The target is MsrA, a peptide methionine sulfoxide reductase from Actinomycetes, an enzyme that repairs oxidized methionine.

Target sequence: MTDSRAFTPIPATPEALLDEGGHVDGEHLVLGTPYGGPWPDGAEAMVIAAGCFWGVEKLLWNAPGVWTTLPGYAGGVTRWPSYREVCGARTGHTESVLAVFDPAVTDFAALLRLILENHDPTQGDRQGNDIGPQYRSAVFPLNEDQARITAETLEAYGPKLAAAGFGPITTEVTPLSQTPTGRFWVAEPFHRGYLEANPMGYCPVHATGVTCG

Starting minibinder, 94 residues: GPMSHSQQEVRMLVERNPDLFERVLERNRSNPGLSPREVIEQLPIKEQSPVLVALDEIALLDDDRIAAVRAALSPEQAALLDRLVAFGEEYMRE

Here is the predicted structure of the unmutated complex.
Amino acid sequence: MTDSRAFTPIPATPEALLDEGGHVDGEHLVLGTPYGGPWPDGAEAMVIAAGCFWGVEKLLWNAPGVWTTLPGYAGGVTRWPSYREVCGARTGHTESVLAVFDPAVTDFAALLRLILENHDPTQGDRQGNDIGPQYRSAVFPLNEDQARITAETLEAYGPKLAAAGFGPITTEVTPLSQTPTGRFWVAEPFHRGYLEANPMGYCPVHATGVTCG
Amino acid sequence: GPMSHSQQEVRMLVERNPDLFERVLERNRSNPGLSPREVIEQLPIKEQSPVLVALDEIALLDDDRIAAVRAALSPEQAALLDRLVAFGEEYMRE
């Protein structure tokens, strides 16, 4: 159930962002870093959705400064969701990626612009031919700075998209702490690094061609 | 209309992984004492991923949508898909 909980900052730590009491075994297939940490001191994190999380994870793990990525689910009402439940389009979750990054190399705004430039944020409950709320564009800010940067970025980007003939931005912006479960839920292990394990896997590119500037 | 995400991924997995799926299906057929889950668990971790994704994506598709994927495949690939669907039905009953 969605409510108007106070915005509670979520620290960029495994304890705060990975499942309750859980720990994610193994190393990132591309980056070689341990999923469950320890994460580097000073690391930052973000949770973002832009259609199928296989492609979004790949975009982020190729970006300079990204320490690790994990595909998962956020925004919905069910706890411990499975891939099949989310794909049934009745959980309210969208396919999302957690990215952990080094703020000395990159920042939230740069990674946000990367994702916005590599999908169509005007499509509502779909991304290209991937139909359903589980493929909607969304940003789940972890703190007030991320929320502010997201709002500013979308406000500047919307008119550019309109000038290029797209509709209004439909990206959901909901602080992660204010989503119904308040959490990012890590996806099943066989989704992690999927396009590295399966380089010829389905990965549609739906970019608008409009830069954030 | 255009194929759904699940339809596109099933098509691509069948086109790109014929040898893997043949090995899984042959091991299942040759080892009636192993469940489909047990067959998959004997694969290297990297090979489990495309099999498990294929089964989950197939489970999301009704018969008409499976038929559309079959129509986009070669006859050999379509036959492989049919066997994979049957394997997936057995897997889901576990």
């Amino acid at each position: 159930m969605t409510d108007s909980r106070a915005f509670t900052p979520i620290p960029a730590t495994p304890e705060a962002l990975l499942d309750e009491g859980g720990h994610v075994d193994g190393e990132h297939l591309v980056l070689g870093t341990p999923y469950g940490g320890p994460w580097p001191d000073g690391a930052e994190a973000m949770v973002i959705a832009a259609g199928c999380f296989w492609g979004v994870e790949k975009l982020l793990w190729n970006a300079p400064g990204v320490w690790t990525t994990l595909p998962g689910y956020a925004g919905g009402v069910t706890r411990w969701p499975s891939y099949r439940e989310v794909c049934g389009a009745r959980t309210g979750h969208t396919e999302s990626v957690l990215a952990v990054f080094d703020p000395a190399v990159t920042d939230f705004a740069a990674l946000l612009r990367l994702i916005l430039e590599n999908h169509d944020p005007t499509q509502g409950d779909r991304q290209g031919n991937d139909i359903g709320p589980q493929y909607r564009s969304a940003v789940f800010p972890l703190n007030e700075d991320q929320a502010r940067i997201t709002a500013e970025t979308l406000e500047a980007y919307g008119p550019k998209l309109a000038a290029a003939g797209f509709g209004p931005i439909t990206t959901e912006v909901t602080p992660l702490s204010q989503t119904p479960t308040g959490r990012f839920w890590v996806a099943e292990p066989f989704h992690r690094g999927y396009l590295e394990a399966n380089p010829m896997g389905y990965c549609p590119v739906h970019a608008t061609g409009v830069t954030c500037g | 209309g255009p194929m759904s995400h699940s339809q596109q991924e099933v098509r691509m997995l069948v086109e790109r992984n014929p040898d893997l799926f043949e090995r899984v299906l042959e091991r299942n057929r040759s080892n009636p004492g192993l469940s489909p889950r047990e067959v998959i668990e004997q694969l290297p971790i990297k090979e489990q991923s495309p099999v498990l994704v294929a089964l989950d994506e197939i489970a999301l598709l009704d018969d008409d949508r499976i038929a559309a994927v079959r129509a986009a495949l070669s006859p050999e690939q379509a036959a492989l898909l049919d066997r994979l669907v049957a394997f997936g039905e057995e897997y889901m009953r576990e």

The site is largely aromatic. Binder helix 1 lies against the target's Cys52, Trp54, Asp130, Tyr135 and Tyr202, while helix 4 covers its Phe190, Tyr194, Tyr83 and Arg84, the last also reached by helix 6. All structures and binding effects here are computed by a model, not measured. Each mutant is compared with the parent sequence, the best design up to that point.

## Mutant 1: H5W

Binder His5 sits among the target's Cys52, Trp54, Tyr135 and Tyr202 and hydrogen-bonds to Asp130. With tryptophan here, predicted binding is weaker, and the parent stands. The model cannot place this mutant reliably; the indole is probably too large to reproduce the histidine's fit.

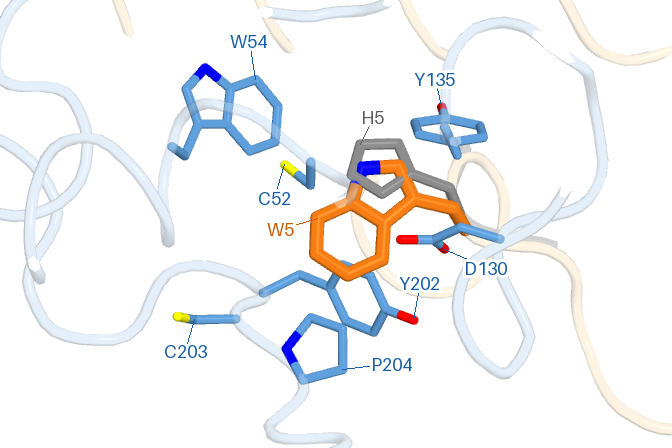
H5W overlaid on the parent pose, with the old side chain gray, the new one orange, and target residues including Trp54, Asp130 and Tyr202 blue. Throughout, dashed lines are the polar contacts of just the one model drawn; a bond that most other predictions lack is treated as absent in the text.

## Mutant 2: E9Q

One turn along, binder Glu9 rests against target Trp54 and hydrogen-bonds to Tyr194 and the Tyr202 backbone. The glutamine mutant is predicted to bind more weakly and is dropped. Its pose is uncertain, but since the shape hardly changes, the carboxylate may matter as the stronger hydrogen-bond acceptor.

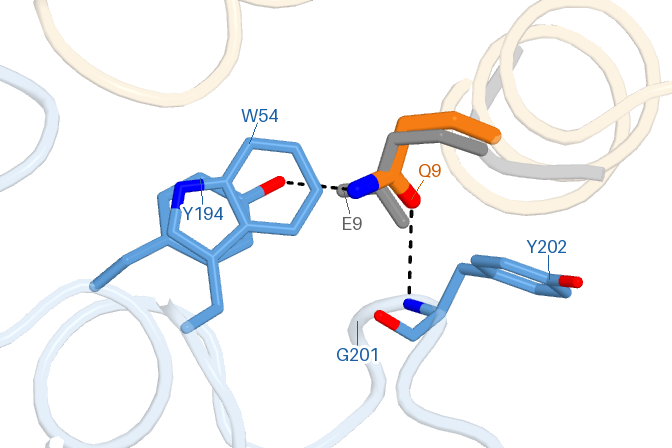
E9Q with target Trp54, Tyr194, Gly201 and Tyr202.

## Mutant 3: R16N

Arg16, at the end of binder helix 1, leans on target Met200. Asparagine makes predicted binding much stronger, and R16N enters the parent sequence. Asn16 touches the same methionine, so the contacts do not explain the gain.

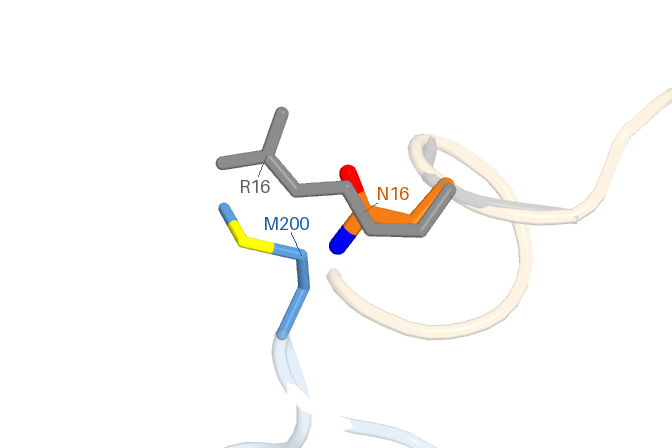
R16N beside target Met200.

## Mutant 4: L13D

Leu13 in binder helix 1 only grazes the target's Tyr194 and Asn198. The aspartate mutant is expected to be a much weaker binder, so leucine stays. No dependable complex emerges. Aspartate may destabilize the helix or put a charge where water is scarce.

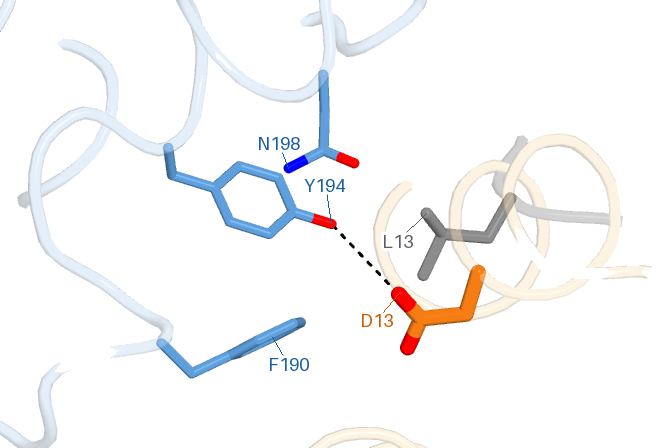
L13D near target Phe190, Tyr194 and Asn198.

## Mutant 5: S49E

Ser49 in binder helix 4 lies against target Phe190 and hydrogen-bonds to its backbone. With glutamate, the design is far less likely to bind, by the model, and is set aside. Its placement is unresolved; a long, charged side chain presumably cannot mimic the hydroxyl's close approach to the backbone.

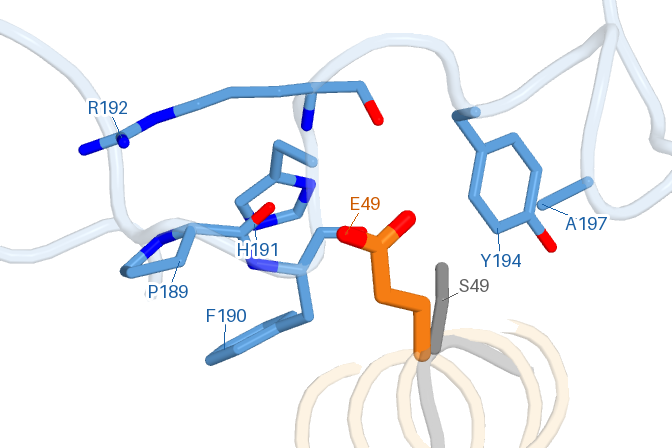
S49E overlaid on the parent pose, near target Phe190, His191 and Tyr194.

## Mutant 6: P2N+H5M

Binder Pro2, in the opening loop, brushes target Asn129, while His5 occupies the pocket by target Asp130. The double mutant is predicted to bind far more weakly, leaving the parent unchanged. There is no trustworthy pose. Losing the histidine's hydrogen bond is a plausible cause, given H5W, but P2N may contribute.

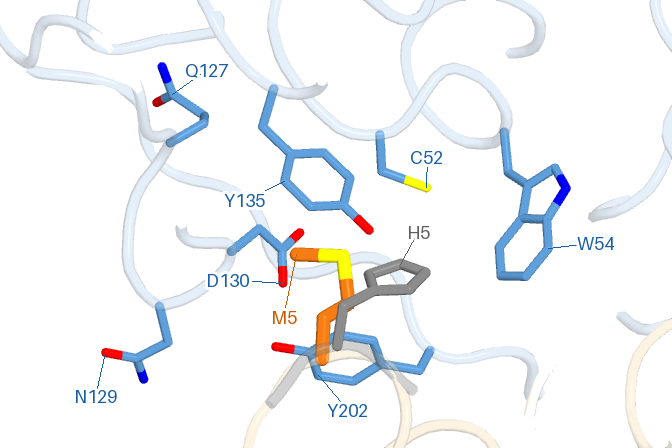
H5M overlaid on the parent pose, among target Cys52, Trp54, Asp130 and Tyr135.

## Mutant 7: M92D

Met92 in binder helix 6 lies alongside target Arg84. Predicted binding is much stronger with aspartate, and M92D is carried forward. Asp92 forms a salt bridge to Arg84, while binder Asp56 gains contact with target Tyr83 and binder Ala59 with Arg84. The charge pair probably holds the arginine where helix 4 can settle against it.

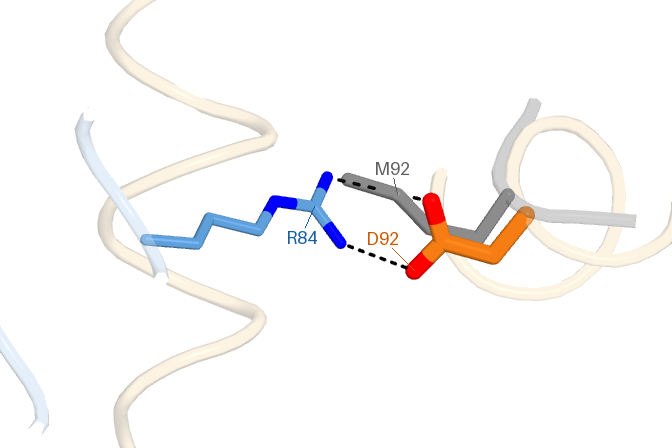
M92D beside target Arg84.

## Mutant 8: Q8L

Gln8 in binder helix 1 contacts target Tyr202. Leucine leaves predicted binding about the same, so the parent keeps glutamine. Leu8 meets the same tyrosine, suggesting that this contact does not need an amide.

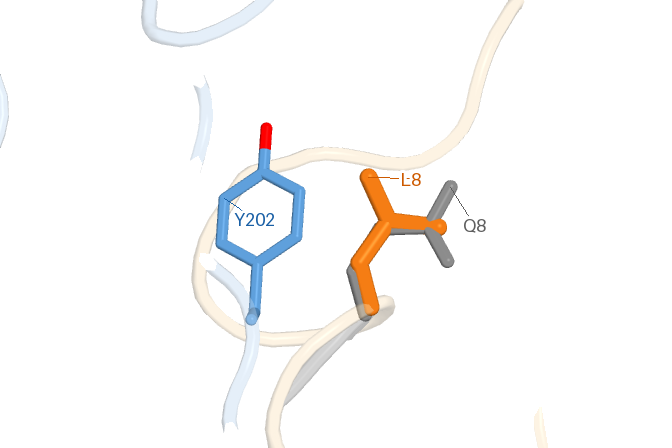
Q8L against target Tyr202.

## Mutant 9: D92Y

Binder Asp92, salt-bridged to target Arg84, becomes tyrosine. This is expected to be a far weaker binder, and aspartate is retained. Tyr92 hardly engages Arg84, which also loses its salt bridge to binder Asp56 and its contact with Ala59. The charge at 92 thus seems to organize the surrounding interface.

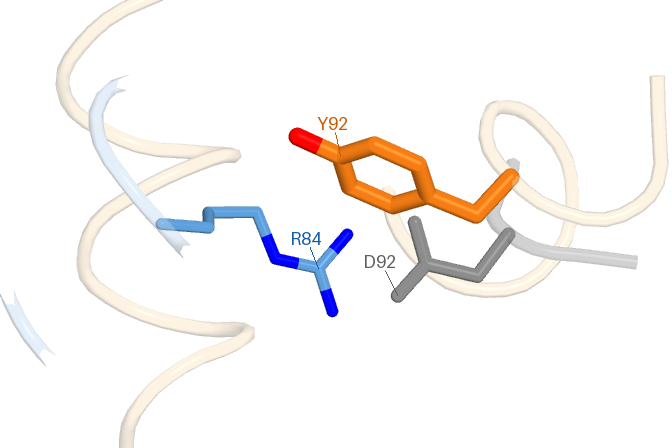
D92Y with target Arg84.

## Mutant 10: N17V+P50S

Binder Asn17, in the loop after helix 1, skims target Asn198, and Pro50 in helix 4 rests against that same residue. The mutant is predicted to bind more tightly and becomes the parent sequence. Val17 makes no persistent target contact and Ser50 only brushes Asn198, but binder Met12 now reaches target Met200, and binder Leu60 reaches Tyr83. The helices may seat a little differently, though neither substitution can be credited alone.

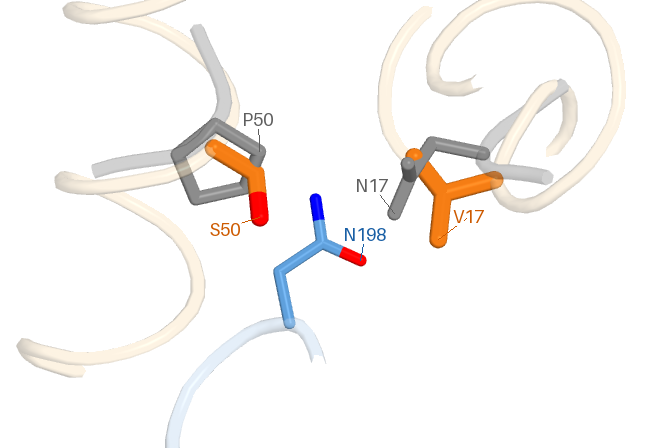
N17V+P50S around target Asn198.

## Mutant 11: N16M

Binder Asn16, touching target Met200, becomes methionine. Predicted binding is essentially unchanged, and asparagine stays. Met16 keeps the contact. Since a short polar residue and a long nonpolar one serve equally, arginine's drawback may have been its charge.

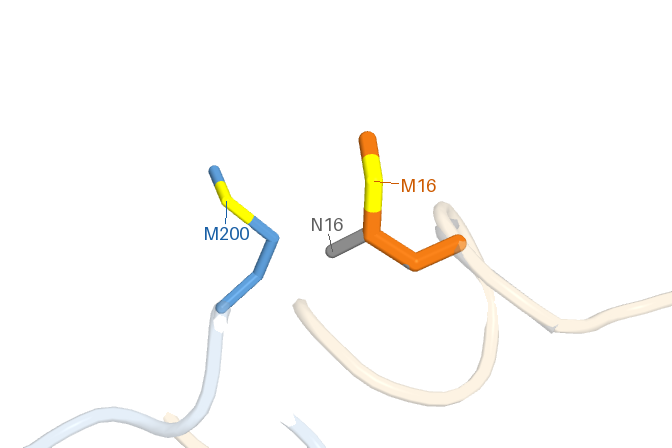
N16M next to target Met200.

## Mutant 12: D56Y+D92V

Both binder aspartates form salt bridges to target Arg84; Asp56 also touches Tyr83 and Phe190 and lies near the like-charged Glu188. By the model, this mutant is much less likely to bind, and it is discarded. Tyr56 retains only Phe190, and Val92 has no lasting target contact. Losing the salt bridges probably outweighs a new backbone hydrogen bond from binder Ala59 to Arg84, although each substitution's share is unknown.

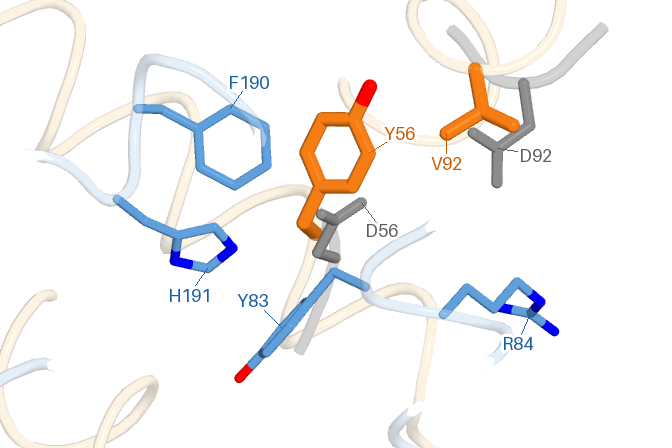
D56Y+D92V with target Tyr83, Arg84, Phe190 and His191.

## Mutant 13: S49M+E57I

In binder helix 4, Ser49 hydrogen-bonds to the target's Phe190 backbone and Glu57 to its Tyr83. Replacing both makes predicted binding much weaker, so the parent stands. Met49 reaches target Leu29, Phe190 and Ala197, whereas Ile57 merely grazes Trp54 and Tyr83. Binder Asp56 and Leu60 also lose Tyr83. The added nonpolar contact apparently cannot repay the lost hydrogen bonds.

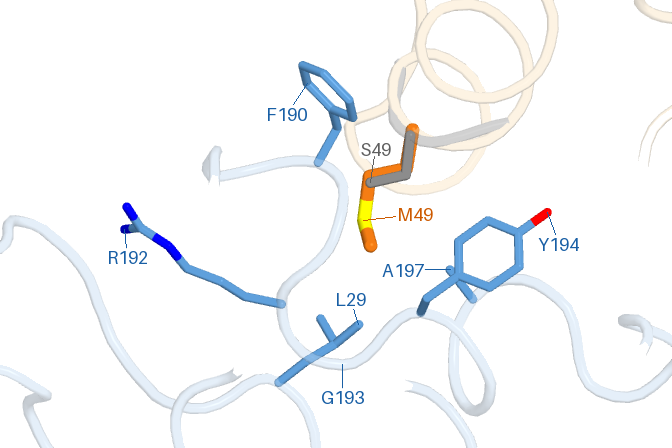
S49M among target Leu29, Phe190, Tyr194 and Ala197.

## Mutant 14: Q8R+D56R

Binder Gln8 lies on target Tyr202, and binder Asp56 pairs with target Arg84. With arginine at both positions, the design is predicted to bind far more weakly and is not kept. The model finds no convincing arrangement. Repulsion between Arg56 and Arg84 is the likeliest reason, but Q8R is untested alone.

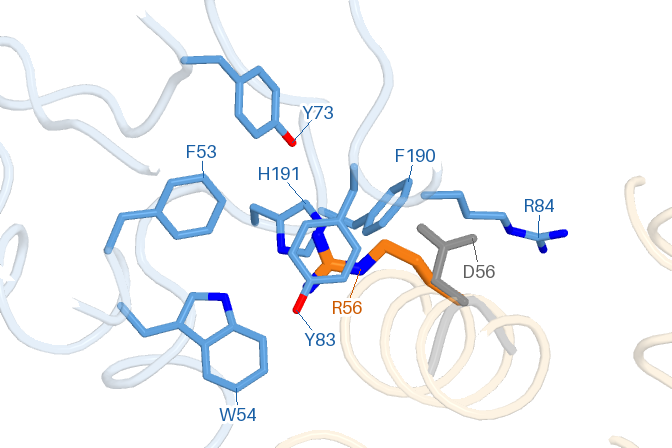
D56R overlaid on the parent pose, near target Tyr83, Arg84 and Phe190.

## Mutant 15: E9Q+L13G

Binder Glu9 hydrogen-bonds to target Tyr194 and the Tyr202 backbone, while Leu13 lightly touches target Tyr194 and Asn198. The mutant is expected to be a much weaker binder and is dropped. Gln9 preserves those bonds but loses target Gly201, Gly13 has no stable contact, and binder Met12 shifts from target Met200 to Tyr202. Weaker neutral hydrogen bonds and a helix loosened by glycine could both contribute.

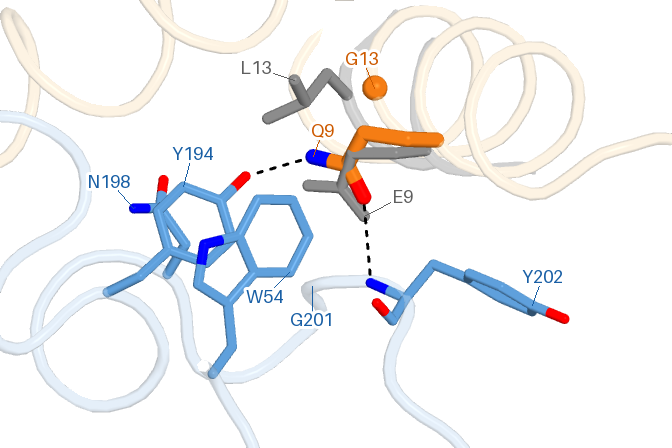
E9Q+L13G with target Trp54, Tyr194, Asn198 and Tyr202.

## Mutant 16: Q8M

Binder Gln8, against target Tyr202, becomes methionine. The design is about as likely to bind as before, by the model, and glutamine remains. Met8 holds the tyrosine contact, while binder Met12 loses target Met200. As with leucine, the position appears tolerant of medium-sized neutral side chains.

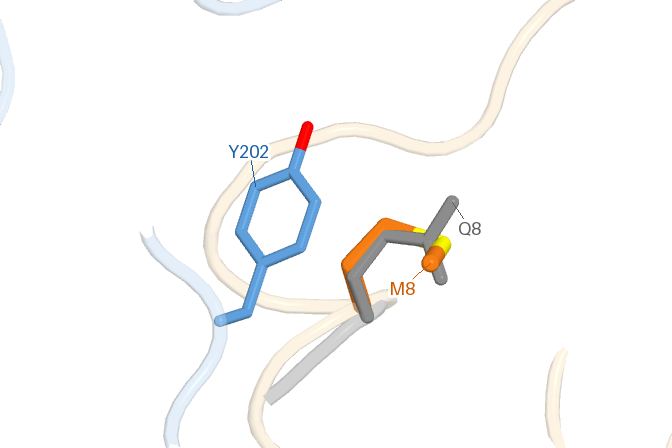
Q8M beside target Tyr202.

## What the predictions favor

The best design carries R16N+N17V+P50S+M92D. It is predicted to bind much more tightly than the start, with a confidently modelled interface.

Final sequence: GPMSHSQQEVRMLVENVPDLFERVLERNRSNPGLSPREVIEQLPIKEQSSVLVALDEIALLDDDRIAAVRAALSPEQAALLDRLVAFGEEYDRE

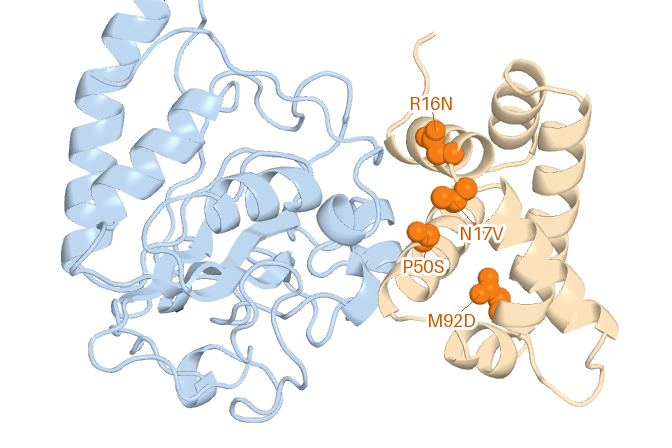
The final complex, with the target pale blue, the binder pale orange and the side chains changed from the start as orange spheres.

On binder helix 1, the predictions favor histidine at 5, hydrogen-bonded to target Asp130, glutamate at 9 for target Tyr194 and Tyr202, and leucine at 13 despite its light contact. Position 8 accepts glutamine, leucine or methionine, and 16 prefers asparagine or methionine to arginine. Val17 and Ser50 are favored as a pair.

On helix 4, they favor a small hydroxyl at 49 for the target's Phe190 backbone, and probably glutamate at 57 for its Tyr83. Binder Leu52, Val53 and Leu60 supply nonpolar packing but were never varied. Target Arg84 is best met by aspartate at 92 and, judging from double mutants, at 56.

The changes to avoid are replacing His5 with a bulky or nonpolar residue, neutralizing Glu9, putting an acid at 13 or 49, and removing the negative charges that face target Arg84.